# Designing a minibinder for SH3 domain-binding glutamic acid-rich-like protein

Target sequence: MSAEIQVYISGSSGSQEIKKKQQRIIMILDGIKCNYSQVDISSDSDAKDKMREIVGDPHALPPQICRGDSYCGNYEAFDEAVESETLKEFLGI

Starting binder sequence: SDEFIRGLSATTARTLISIINEIQSTIVDLYDMVLRRKNYVEAHAGGAGAKEIAELKAIMQRLHEMHMYLSRIKRKLKDRLAELQ

The predicted pose of the binder on its target:
């Protein structure tokens, strides 16, 4: 019944910065053995619209971390949660 | 290590943060390379790949742990910089 963690990504991004951010999020979530899924918006405009709706920003770009329909935060918020050792609180788990 | 950090100048602390950022970037690249190898073995080797898959998973976990450790050091350095302002 608990909402699943979803990481919205772009698999076709030409930006190396975006690719590195996405890779880092995935590495860390794998390492804490968090149950999550990746949602690639580059091939799914409905997923992109949903991501932007959850974030509340029509210009939002991946990566974005969500728990069900709730917004957890962007890469910078994720990074801060890692450094402050508050990642589980950030994710709601 | 905490005593060492508390004695650092702002210039040295900023330099170490930059070095840590570069090391973390390399760790992410290595993790991705190991992950791609693991996925390849999973897809192509059947049961014969089980030992290699376990070893690749262990390497990935170690890279994750190193990255997390460096993040904690970076936090302490940032706290030192804030103290010097």
């Amino acid at each position: 019944m608990s909402a699943e963690i979803q990481v919205y990504i772009s698999g076709s991004s030409g930006s190396q910065e975006i690719k590195k951010k996405q890779q880092r999020i995935i590495m860390i979530l794998d390492g804490i053995k968090c149950n999550y899924s990746q949602v690639d918006i580059s091939s799914d405009s409905d997923a992109k619209d949903k991501m932007r709706e959850i974030v509340g920003d029509p210009h939002a770009l991946p990566p974005q971390i969500c728990r069900g329909d709730s917004y957890c935060g962007n890469y910078e918020a994720f990074d801060e949660a890692v450094e402050s050792e508050t990642l589980k609180e950030f994710l709601g788990i | 290590s905490d005593e060492f950090i508390r004695g650092l100048s702002a210039t040295t602390a900023r330099t170490l943060i930059s070095i840590i950022n570069e090391i973390q970037s390399t760790i992410v690249d290595l993790y991705d390379m190991v992950l791609r190898r693991k996925n390849y073995v999973e897809a192509h080797a059947g049961g014969a790949g089980a030992k290699e898959i376990a070893e690749l998973k262990a390497i990935m976990q170690r890279l994750h742990e190193m990255h997390m450790y460096l993040s904690r050091i970076k936090r302490k350095l940032k706290d030192r910089l804030a103290e010097l302002q």

All structures here are computational predictions, and every outcome comes from scoring their interfaces rather than from measurement.

## Variant 1

What does H64→F, in helix 3 of the starting binder, do to the complex?

The variant is predicted to bind far better. H64 lies against the target's I28 and G31, and phenylalanine keeps those contacts while also reaching I32. A nonpolar ring probably suits this hydrophobic patch better than polar histidine, with the target's glycine leaving room for a close approach.

The gain comes even though binder Y31 loses its hydrogen bond to target D30, and binder R75 its salt bridge to target E80. This variant becomes the template, the design on which further changes are made.

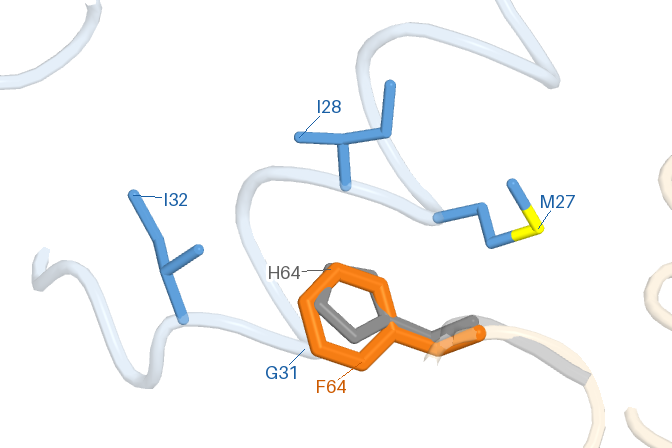
H64→F, with the old side chain in gray, the new one in orange, and target M27, I28, G31 and I32 in blue. Throughout, dashed lines are the polar contacts of just the one model drawn; the text counts only contacts that most of the models share.

## Variant 2

How does the template respond to D32→M in helix 2 together with H67→D in helix 3?

Computed binding goes up. The hydrogen bond from H67 to target R24 becomes a salt bridge from D67, and contact with target M27 stays. M32 touches target Q23, as D32 does. Elsewhere, binder I27 meets target M27, and binder S71 hydrogen-bonds to R24 and touches target E83.

Pairing a negative charge with R24 is a plausible cause, though this variant cannot separate the changes. Both enter the template.

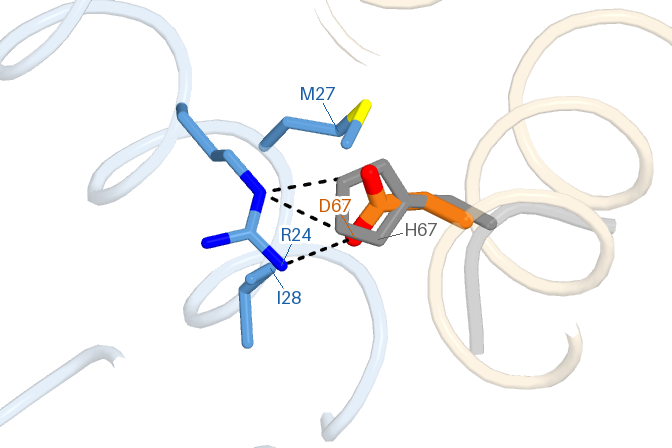
H67→D beside target R24, M27 and I28.

## Variant 3

What follows from restoring aspartate with M32→D while making R75→K in helix 3?

The variant scores about level with the template, which is kept. D32 still touches target Q23. K75 rests against target E83 but lacks the salt bridges to E80 and E83 that R75 makes in the current template. Since methionine can go at no evident cost, H67→D is the likelier source of the previous gain.

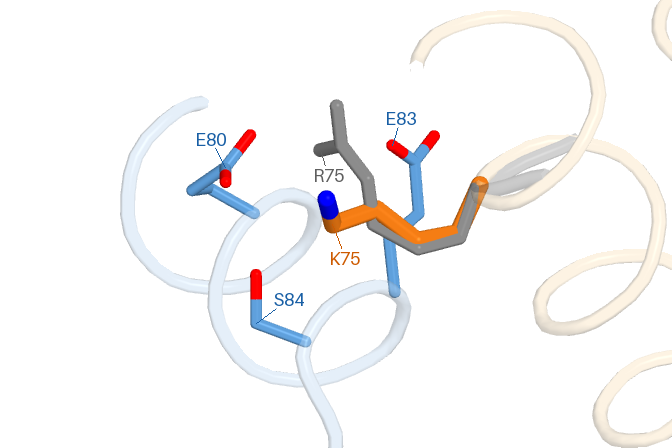
R75→K near target E80, E83 and S84.

## Variant 4

Suppose R75→K is paired with D29→N in helix 2. What happens?

Computed binding holds steady, and neither change is adopted. Neutral N29 gives up the salt bridge to target K20 and only grazes K20 and Q23. K75 again keeps contact with target E83 without bridging. These charge pairs may contribute little overall, perhaps because water competes for the charged groups.

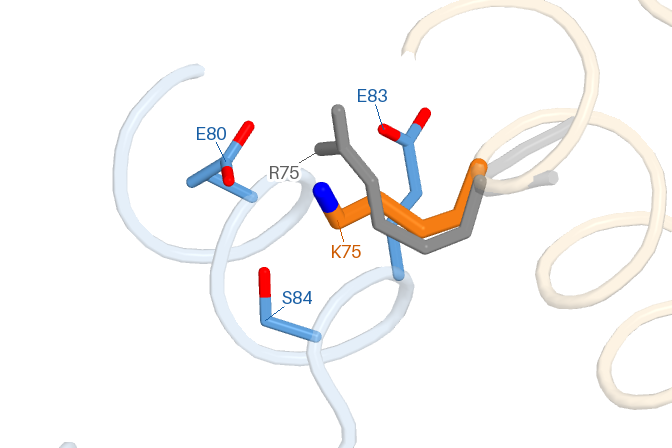
R75→K with the target's E80, E83 and S84.

## Variant 5

How does F64→M fare alongside R75→K?

The pair is expected neither to help nor to hurt, so the template stays. M64 keeps the contacts with target I28 and G31 and trades I32 for M27, while binder Q61 gains a hydrogen bond to the G31 backbone. K75 behaves as before. A flexible hydrophobic chain can apparently stand in for the ring.

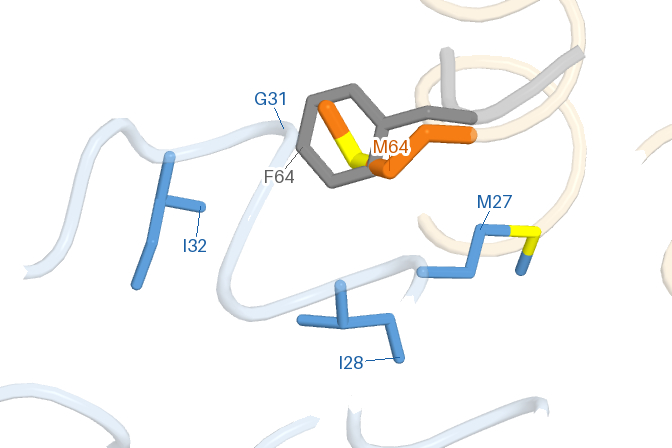
F64→M beside target M27, I28, G31 and I32.

## Variant 6

What is the effect of F64→W with K78→E, both in helix 3?

They are predicted to destabilize the complex and are dropped. W64 still covers target I28, G31 and I32, and adds a hydrogen bond to the I28 backbone. E78, however, replaces a salt bridge to target E83 with a like charge nearby. Repulsion is a reasonable explanation, although tryptophan's bulk may also contribute.

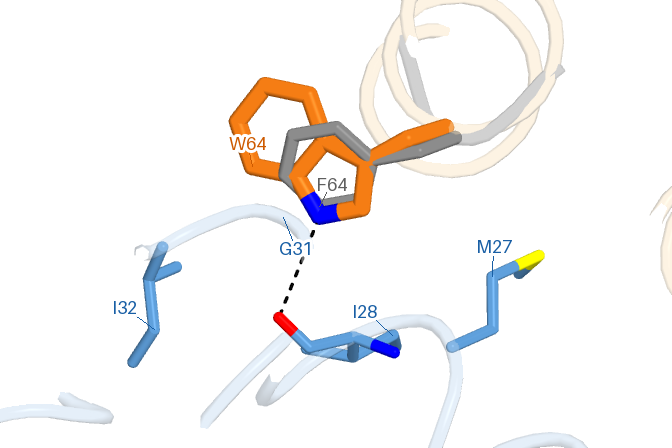
F64→W near target M27, I28, G31 and I32.

## Variant 7

Where does R72→K, in helix 3, leave the design?

Predicted binding is essentially unchanged, and the template keeps R72. Lysine lies against target E85 just as arginine does. Both are long and positively charged, which probably makes them interchangeable beside this acidic loop residue.

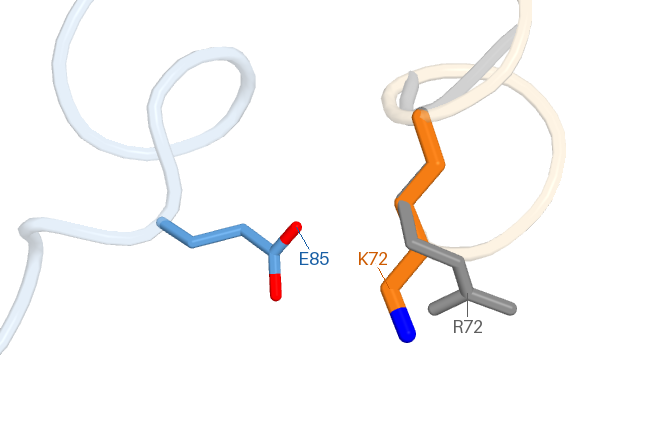
R72→K next to target E85.

## Variant 8

What does K74→N, in helix 3, do by itself?

It scores about the same as the template and is not carried forward. K74 lies along target E83 and forms a salt bridge with it, whereas the shorter, neutral asparagine hardly reaches it. Binder R75 and K78 also pair with E83, which may make this bridge dispensable.

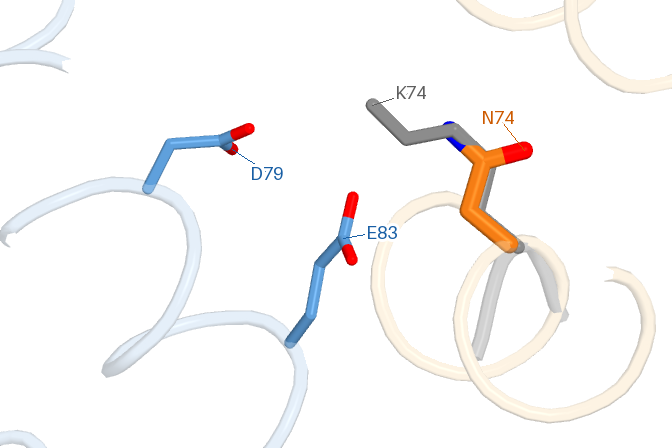
K74→N near target D79 and E83.

## Variant 9

How does a variant with F64→L and K74→H compare?

It scores below the template and is set aside. L64 touches target I28 and G31 but misses I32, without picking up M27 as methionine does. H74 swaps the salt bridge to target E83 for a hydrogen bond. Binder I27, Q61 and M68 also lose their respective contacts with target M27, K33 and V82.

Because position 74 tolerates asparagine, suspicion falls on leucine, whose short, branched shape may fill the patch poorly.

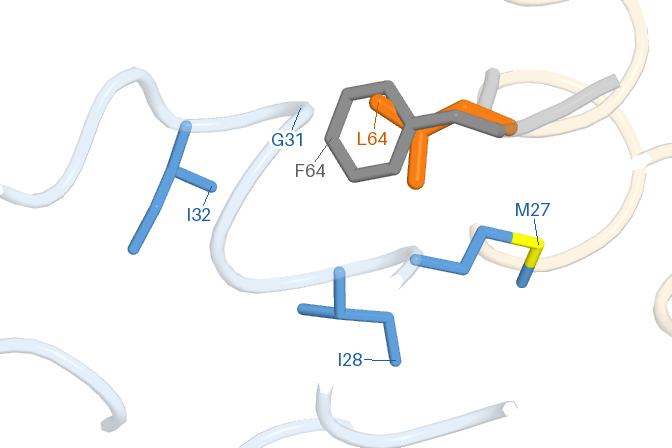
F64→L with target M27, I28, G31 and I32.

## Variant 10

What happens when R75→K is the only change?

Computed binding stays about where it is, and R75 remains. The salt bridges to target E80 and E83 disappear while contact with E83 persists. This suggests that lysine is not masking a gain or loss from its partners in variants 3, 4 and 5.

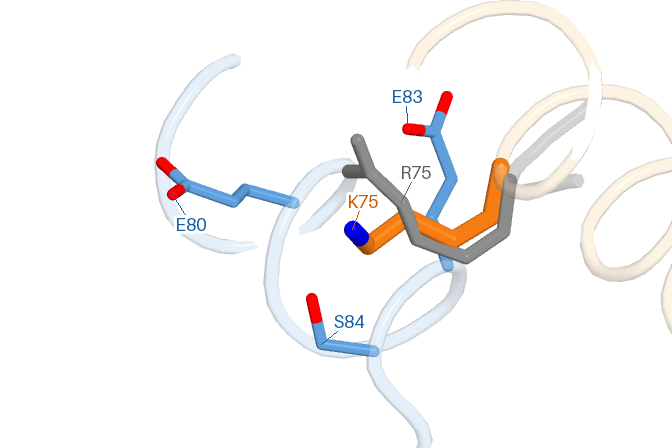
R75→K beside target E80, E83 and S84.

## Variant 11

What comes of combining A13→L in helix 2 with K74→A?

The variant is predicted to bind about as well as the template, which stands. Position 13 makes no lasting contact with the target as either residue. A74 is almost out of reach of target E83, further evidence that the K74 salt bridge is optional.

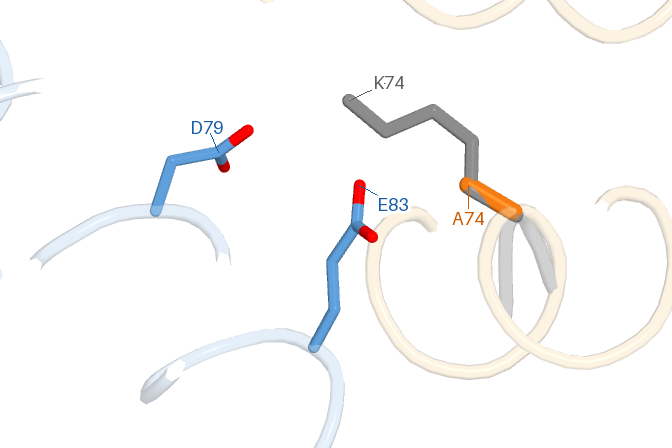
K74→A with target D79 and E83.

## Variant 12

How do Q24→Y in helix 2 and R72→N affect the complex?

Its predicted stability is about the same, and neither change is kept. Binder Y24 settles against target R24, which glutamine only brushes, and N72 hydrogen-bonds to target E85.

Among other shifts, binder K74 gains a salt bridge to target D79, while binder V28 loses target M27 and binder Q61 loses target K33. The gains and losses may cancel.

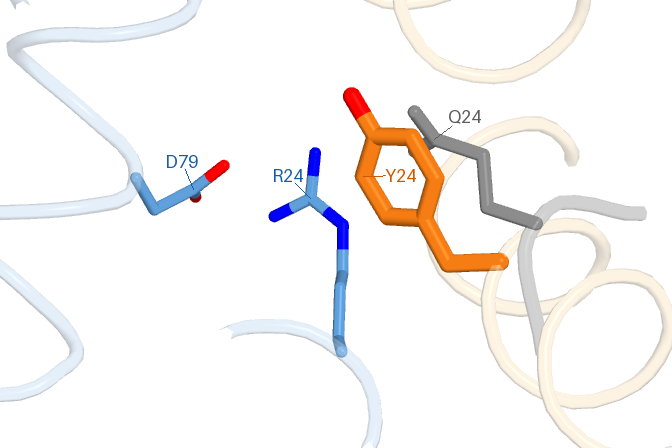
The binder's Q24→Y near target R24 and D79.

## Variant 13

What if M32→F accompanies R75→K?

The score is on a par with the template's, so nothing is carried forward. F32 keeps target Q23 and extends to I26, while K75 again forgoes arginine's salt bridges. The extra hydrophobic contact brings no clear benefit, and the contacts do not show why.

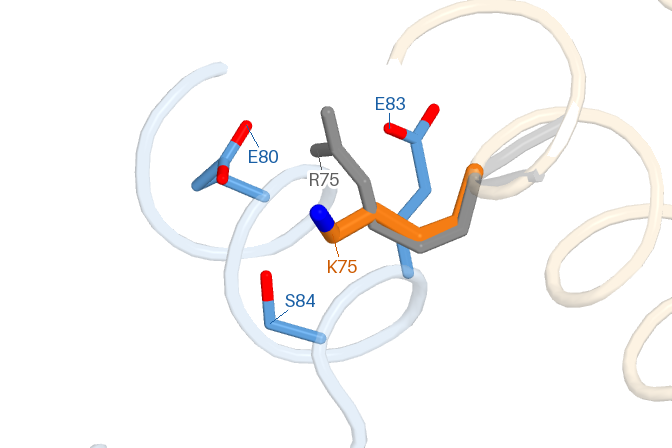
R75→K alongside target E80, E83 and S84.

## Variant 14

How does the design respond to R75→H?

Computed binding shows no clear shift, and the template is retained. Histidine, shorter and mostly uncharged, touches target E83 without bridging to it or to E80. A full positive charge therefore seems unnecessary at position 75.

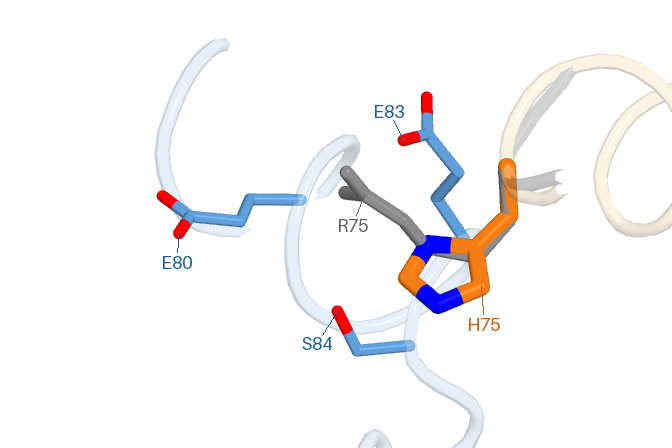
R75→H near target E80, E83 and S84.

## Variant 15

What results from F64→N together with R75→M?

This combination is expected to hurt and is discarded. N64 hydrogen-bonds to the backbone of target M27 but abandons I28, G31 and I32. M75 touches target E83 without salt bridges, and binder Q61 and M68 lose target K33 and V82, respectively.

Position 75 has already shed its bridges at no evident cost, so the likelier cause is a small polar residue leaving the hydrophobic patch uncovered.

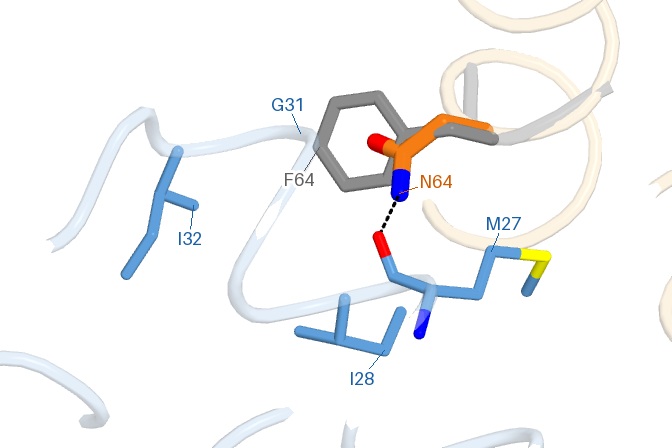
F64→N beside target M27, I28, G31 and I32.

## Variant 16

What does M32→F do alone?

It is predicted to leave binding much as it is, and M32 stays. The ring again adds target I26 to the contact with Q23. With aspartate, methionine and phenylalanine all scoring alike, position 32 appears permissive.

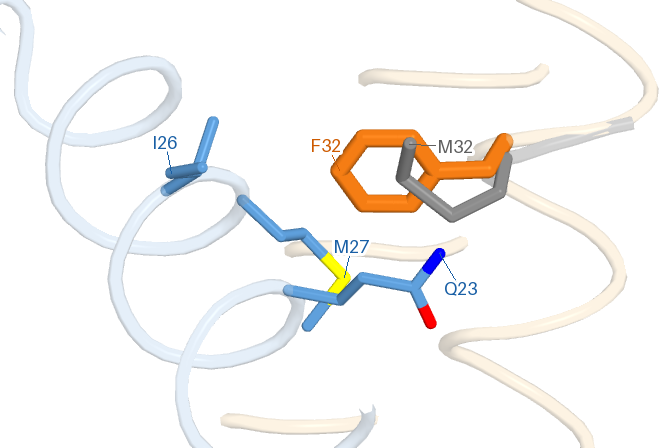
M32→F with target Q23, I26 and M27.

## Variant 17

How does F64→W fare with S71→T in helix 3?

Computed binding goes down, so the template is unchanged. W64 now touches target M27, I28 and G31 but not I32. T71 preserves serine's hydrogen bond to target R24 and its contact with E83. Binder Q61 loses its hydrogen bond to target K33, and binder K74 and R75 lose their bridges to target E83 and E80, respectively.

Both tryptophan variants score lower, hinting that the ring is too large, but neither isolates it. Threonine's added methyl group could matter too.

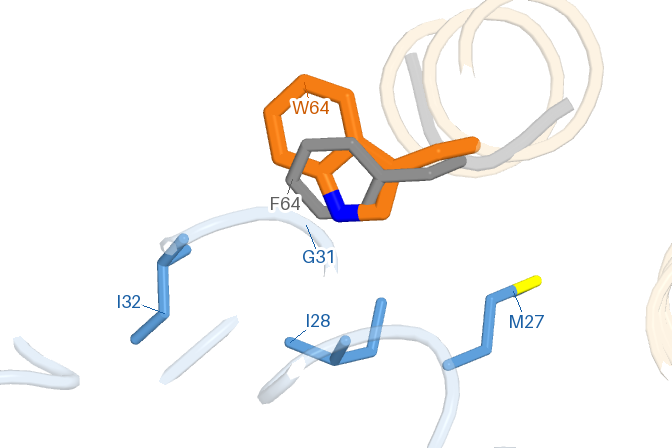
F64→W alongside target M27, I28, G31 and I32.

## Variant 18

What is the effect of F64→Y?

The variant scores roughly even with the template, which keeps F64. Tyrosine covers the same target residues, I28, G31 and I32, and binder M68 gains contact with I28. The shared six-membered ring probably does the work, with the hydroxyl simply tolerated.

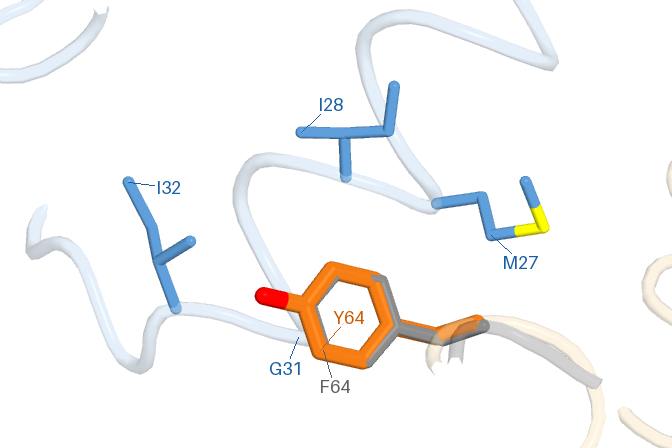
F64→Y near target M27, I28, G31 and I32.

## Variant 19

What happens with D67→R and K74→L?

The variant is predicted to bind far worse and is rejected. R67 touches target M27 and I28, but puts a positive charge beside target R24, where aspartate forms a salt bridge. Binder S71 loses its hydrogen bond to R24, binder D29 its bridge to target K20, and binder I27 its contact with M27.

L74 scarcely meets target E83, but asparagine and alanine lose that contact without penalty. The charge reversal at position 67 is thus the probable main cause.

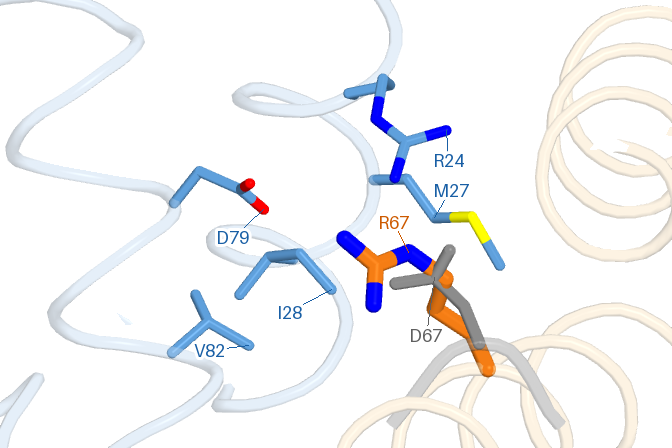
D67→R among target R24, M27, I28, D79 and V82.

## The resulting design

The best design overall is variant 2, which carries D32→M, H64→F and H67→D. It scores far above the start, and its interface is predicted with confidence.

Final binder sequence: SDEFIRGLSATTARTLISIINEIQSTIVDLYMMVLRRKNYVEAHAGGAGAKEIAELKAIMQRLFEMDMYLSRIKRKLKDRLAELQ

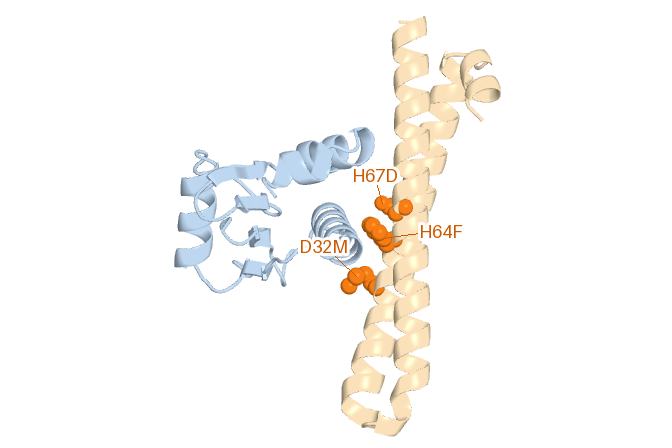
The whole final complex, with the target in pale blue, the binder in pale orange and the side chains that differ from the start as orange spheres.

## What this target wants from a binder

The predictions favor a sizeable hydrophobic side chain at binder position 64, over target I28, G31 and I32. Phenylalanine, tyrosine and methionine serve about equally. Histidine scores far lower, and variants with leucine, asparagine or tryptophan also fall behind, though each carries a second change.

At binder position 67 they favor aspartate, paired with target R24 and accompanied by a hydrogen bond from binder S71. Around these positions, binder I27, V28 and Y31 cover target M27, and binder M68 meets target V82, although no variant tests those side chains.

Binder K74, R75 and K78 face the acidic surface around target E83. Either K74 or R75 can give up its salt bridges at little predicted cost, and binder positions 24, 29, 32 and 72 accept the alternatives tried without improving.

Losing a charge pair is often tolerated, but both variants that bring like charges together score lower. The predictions therefore favor keeping positive charge away from target R24 and negative charge away from target E83, with the hydrophobic patch well covered.